Editing a two-helix minibinder against a TNT 1-94 Pol polyprotein

The starting design was a 66-residue minibinder that laid two helices against a largely helical site on its target, a sequence from the retrovirus-related Pol polyprotein of transposon TNT 1-94, from rosids. All structures and binding effects described here were computed, not measured.

Target: MHAQLQALCKEFEILHMKAGESVDEYFARTLTIANRMRIHGEKMEDVRIIEKIICSMTSKFDYVVYSIEESNDIDTMSVDELQCSLLMHEQHMSNHVEEEQALKVTHAGNFSGRSGRR

Starting design: SMFESFQKVQNNLLNKIRTVIKQIEDAEDDGDDDEVEHLIKHLIRLIRRFVRLGEFFLDALKMQAQ

On the binder's first helix, Val9 rested against the target's Tyr66, Glu69 and Glu70, while Lys8 and Lys16 paired with target Glu70 and Asp75. The second helix presented arginines at 45, 48, 49 and 52, followed by hydrophobic Leu53 and Phe56. Each candidate was made from, and compared with, the best design so far, called the template.

1. The first candidate combined L13E and R45N. Binder Leu13 had grazed the target's Glu69, and Arg45 had lain near the target's like-charged Arg48. The pair came out behind in the prediction, with no reliable placement on the target. A glutamate beside target Glu69 could have been repelled, or asparagine may have been too short.

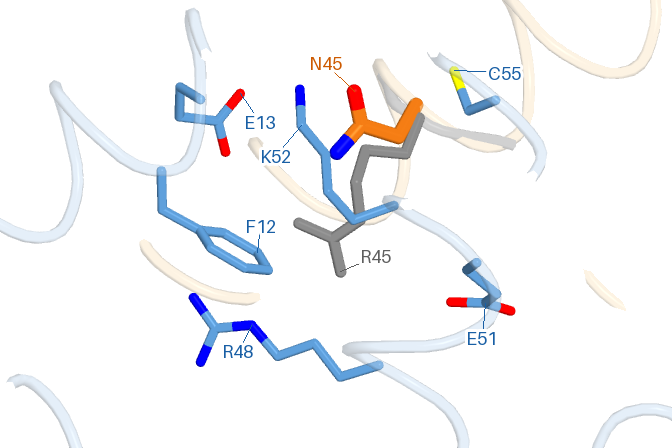
R45N overlaid on the template's pose near target Glu13, Arg48 and Glu51, with the old side chain gray, the new one orange and target residues blue. These views use one predicted model apiece and draw its polar contacts as dashes; a bond that most other predictions lack is treated as absent in the text.

2. K16A and R49Y edited both helices. Lys16 had paired with target Asp75, while Arg49 had formed salt bridges with target Glu51 and Glu69 and leaned on Ile54 and Cys55. A predicted loss followed, and the binding position became uncertain. Removing two positive charges that faced acidic partners was a plausible cause.

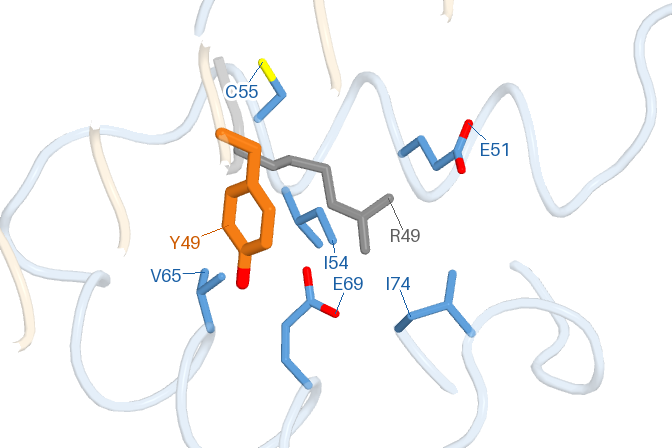
R49Y overlaid on the template's pose, with target Glu51, Ile54, Cys55 and Glu69.

3. K41R came with R52H. Lys41 had only brushed target Cys9, whereas Arg52 had hydrogen-bonded to the target backbone at Cys55, Met57 and Thr58, packed against Met57 and paired with Asp62. The prediction put this candidate behind, without a dependable pose. Histidine, shorter and mostly neutral, probably could not sustain that network.

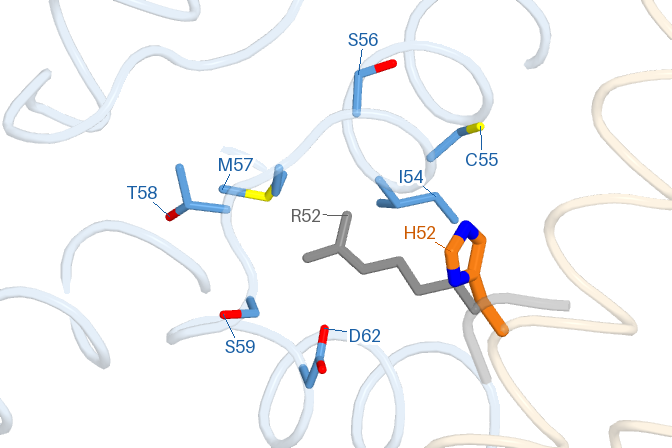
R52H overlaid on the template's pose, with target Cys55, Met57, Thr58 and Asp62.

4. E37H and R52L changed a glutamate with no lasting target contact and the same backbone-binding arginine. The result was a predicted loss. No convincing pose emerged, perhaps because leucine's side chain offers neither hydrogen bonds nor charge.

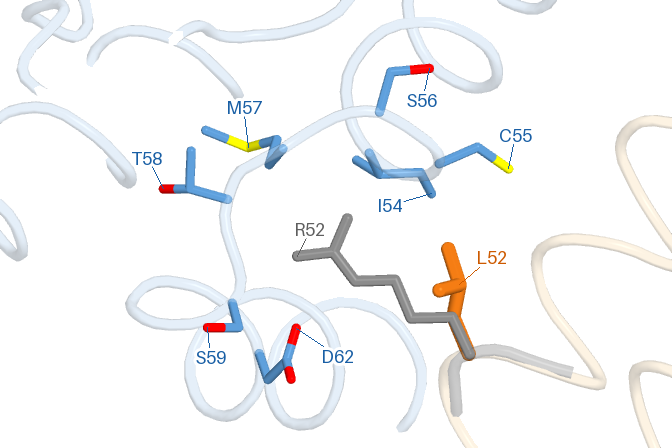
R52L beside target Cys55, Met57, Thr58 and Asp62.

5. E37D kept the non-contacting position acidic, while R52L again replaced the partner of target Asp62. This candidate came out behind in the prediction, also without a settled pose. Losing with so mild an accompanying edit pointed toward Arg52 as the cause.

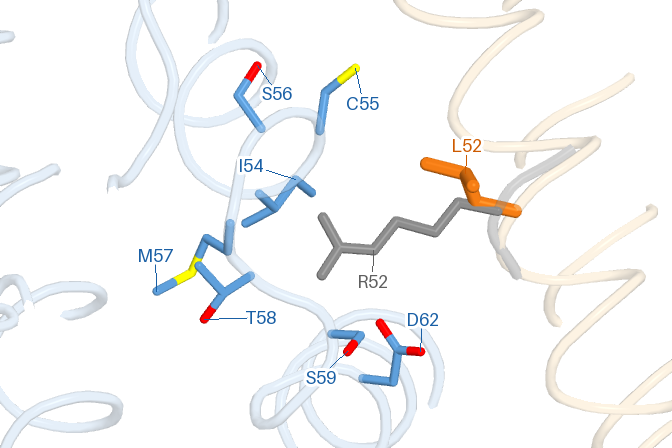
R52L overlaid on the template's pose, near target Cys55, Met57 and Asp62.

6. D34Q was paired with L53K. Asp34 had made no steady contact, and Leu53 had nestled against target Tyr66 and Glu69. Together they gave a predicted loss and no trustworthy pose. Despite the nearby acids, burying a charged lysine against the tyrosine ring may have been costly.

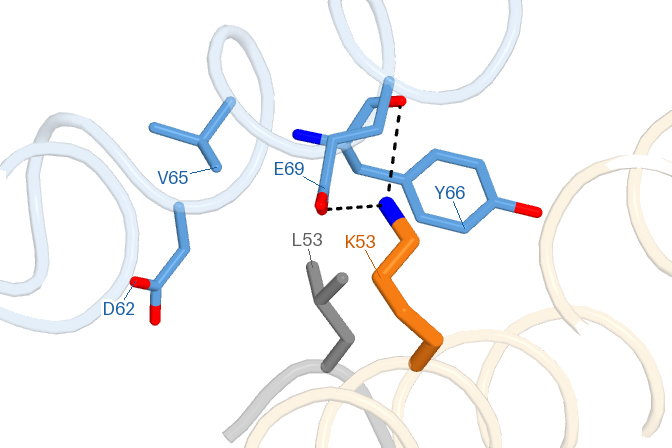
L53K among target Asp62, Val65, Tyr66 and Glu69.

7. R48I stood alone, replacing a binder arginine that had sat close to the target's positive Lys52. It came out ahead in the prediction and became the template. Ile48 packed against target Cys55, although binder Arg52 stopped packing against target Met57. Exchanging charge repulsion for a nonpolar contact probably explained the gain.

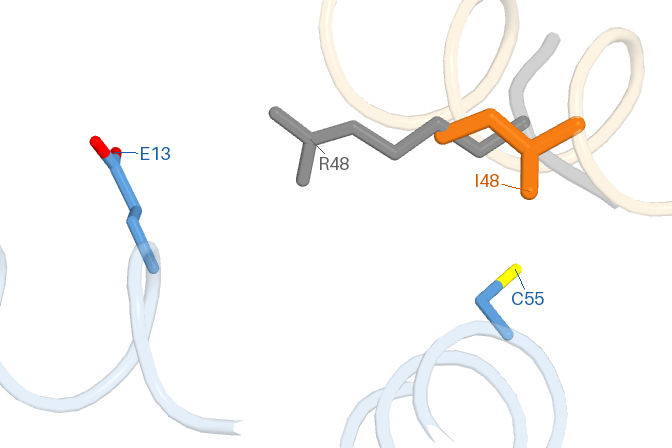
R48I with target Glu13 and Cys55.

8. F6I and H42K altered a phenylalanine resting on target Tyr66 and a histidine hydrogen-bonded to target Glu51. The predicted gain was large, and both edits were carried forward. Ile6 still met Tyr66, while Lys42 formed a salt bridge with Glu51, which binder Arg49 relinquished. Binder Met2, Arg45 and Arg49 gained packing against target Tyr63, Lys52 and Val65 respectively, and binder Ser5 lost its hydrogen bond to target Glu70. A full positive charge plausibly suited Glu51, but the two edits' contributions could not be separated.

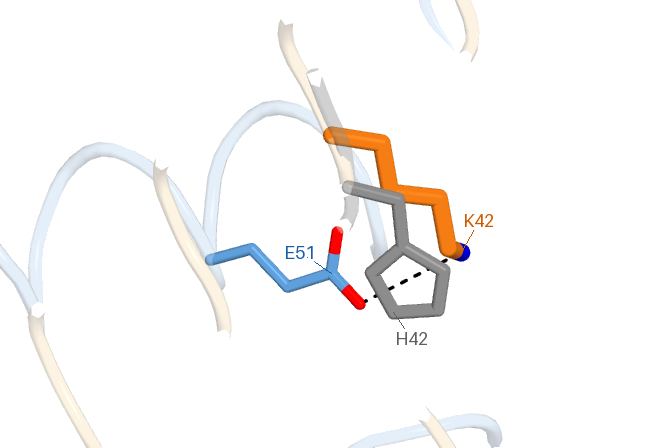
H42K next to target Glu51.

9. R45F and R52M replaced two arginines. In this template Arg45 had paired with target Glu13 and lain along Glu51, Lys52 and Cys55, still near the target's Arg48. Arg52 had held the target's Asp62 and the backbone of Cys55 and Met57. The candidate fell far behind in the prediction and could not be placed reliably. Neither nonpolar replacement could supply the lost polar bonds, a likely reason.

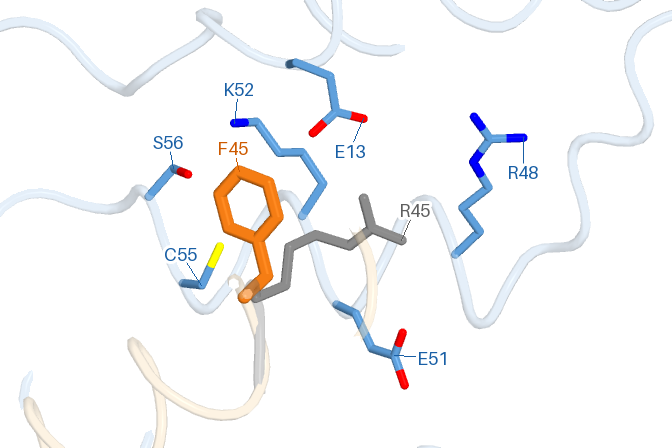
R45F overlaid on the template's pose, with target Glu13, Glu51, Lys52 and Cys55.

10. R45K, by itself, changed the arginine that had reached target Glu13 and packed against Glu51, Lys52 and Cys55. A large predicted loss resulted, with no clear pose. Positive charge alone was evidently insufficient, and arginine's reach and flat, hydrogen-bonding guanidinium group may have mattered.

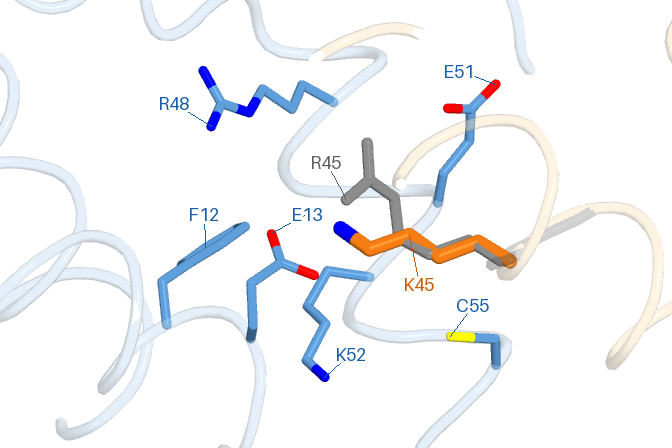
R45K overlaid on the template's pose, near target Glu13, Arg48, Glu51 and Cys55.

11. T19V and F56L changed a threonine without steady target contacts and a phenylalanine lying against target Tyr63 and Tyr66. This candidate came out ahead in the prediction and took over as template. Val19 remained out of contact, while Leu56 kept both tyrosines and also touched target Asp62. Leucine may have fitted better, though an indirect contribution from Val19 remained possible.

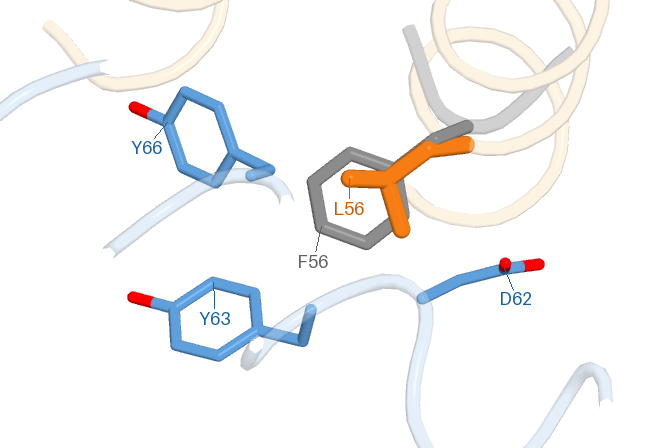
F56L against target Asp62, Tyr63 and Tyr66.

12. L39Y accompanied R45F. Leu39 had lacked a stable contact, and Arg45 had packed against target Glu51, Lys52 and Cys55, near Arg48. The prediction showed a large loss. Tyr39 made no steady contact, and Phe45 retained only Glu51 and Cys55. Binder Lys16 and Lys42 found new acidic partners, but Lys41 left target Glu13 and neared the target's Arg48. Binder Arg49 lost target Val65, and Arg52 its backbone bond to target Cys55. The ring may have shifted the helix.

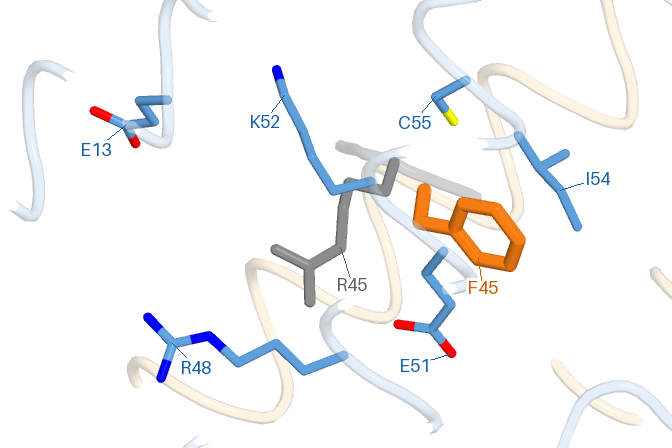
R45F with target Arg48, Glu51, Lys52 and Cys55.

13. R49N was a single edit to the arginine that had lain across target Ile54, Cys55 and Val65 and paired with Glu69. It came out far behind in the prediction, leaving the pose unresolved. Short, neutral asparagine probably supplied neither the packing nor the charge, consistent with the earlier loss involving tyrosine.

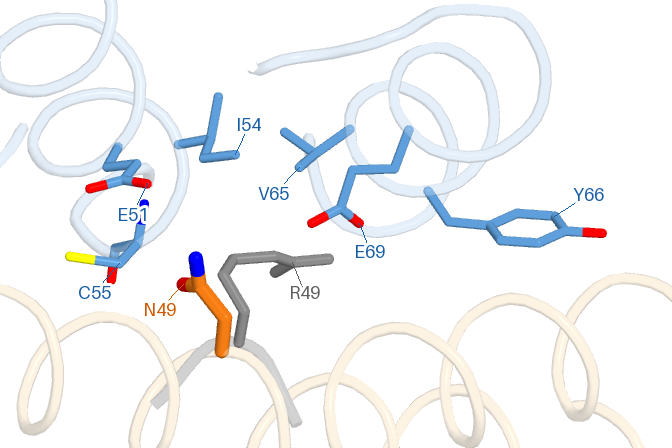
R49N overlaid on the template's pose, with target Ile54, Cys55, Val65 and Glu69.

14. R18K and R45F changed one arginine with no regular contact and another lying along target Glu51, Lys52 and Cys55. The predicted loss was large. Lys18 stayed clear of the target, Phe45 packed against target Glu51, Ile54 and Cys55, and binder Lys42 gained a salt bridge with target Asp75. However, binder Arg49 lost target Val65, and Arg52 lost its backbone bonds to target Cys55 and Met57. The resemblance to candidate 12 suggested that Phe45 disturbed its neighbours.

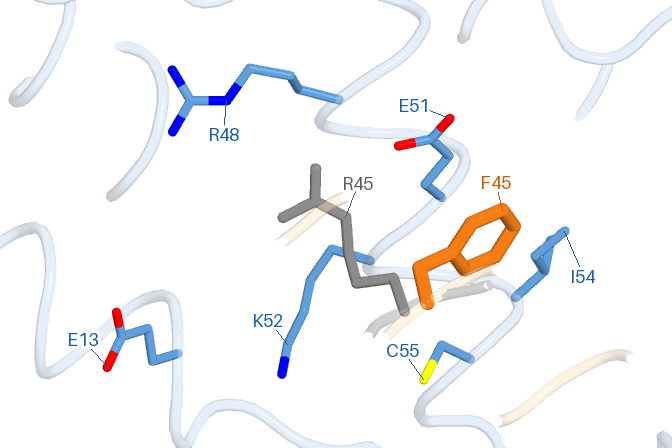
R45F among target Glu51, Ile54 and Cys55.

15. K41E reversed the charge of a lysine that had rested against target Glu13. The prediction was about level, so the template stayed. Glu41 formed a salt bridge with the target's Arg48, but both it and binder Glu37 sat near the like-charged target Glu13. Attraction and repulsion may have cancelled.

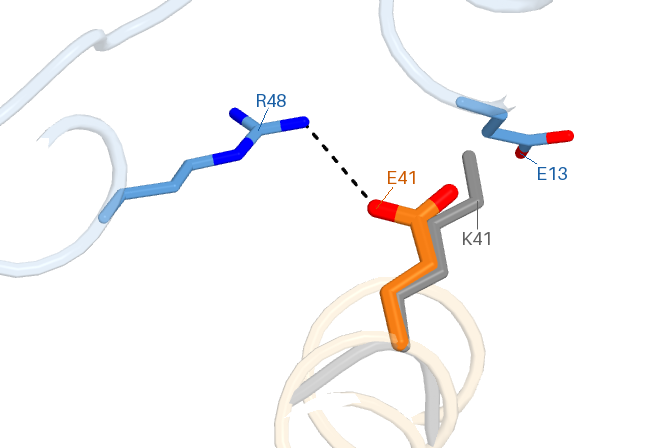
K41E with target Glu13 and Arg48.

16. N11D and I40T edited two residues without persistent target contacts. The prediction was essentially unchanged, and neither edit was kept. Asp11 and Thr40 also made no steady contact, which probably explained the indifference.

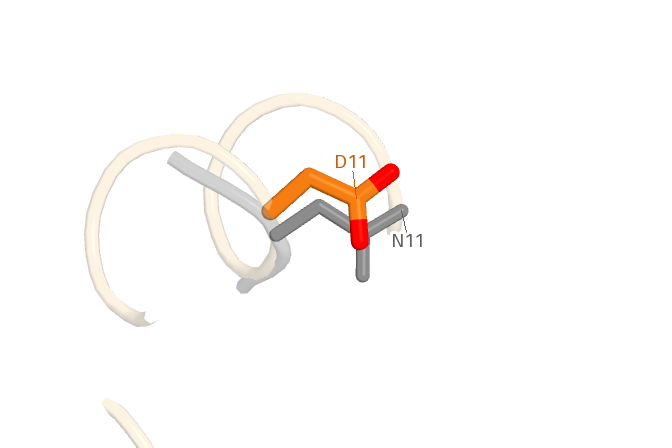
N11D, with no target residue close enough to be drawn.

The best design was candidate 11, carrying F6I, T19V, H42K, R48I and F56L. It came out far ahead of the start in the prediction, with a confidently modelled interface.

Final design: SMFESIQKVQNNLLNKIRVVIKQIEDAEDDGDDDEVEHLIKKLIRLIIRFVRLGELFLDALKMQAQ

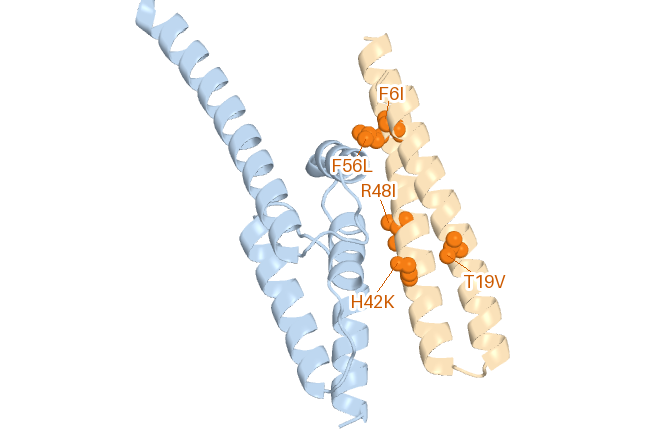
The final complex, with the target pale blue, the binder pale orange and side chains that differ from the start as orange spheres.

The predictions favored a binder with arginines at 45, 49 and 52. Arg45 lay along target Glu51, Lys52 and Cys55, Arg49 spanned a nonpolar patch while pairing with target Glu69, and Arg52 held target Asp62 and nearby backbone. Every replacement lost in the prediction, though those at 52 always came with another edit. Around these, the favored design had lysines at 16 and 42 facing target Asp75 and Glu51, isoleucine at 48 against target Cys55, and nonpolar side chains at 2, 6, 9, 53 and 56 covering target Tyr63 and Tyr66. Position 41 tolerated either charge. The predictions argued against shortening or neutralizing the three arginines, against lysine or phenylalanine at 45, against keeping arginine at 48 beside target Lys52 and, less certainly, against a charge at 53.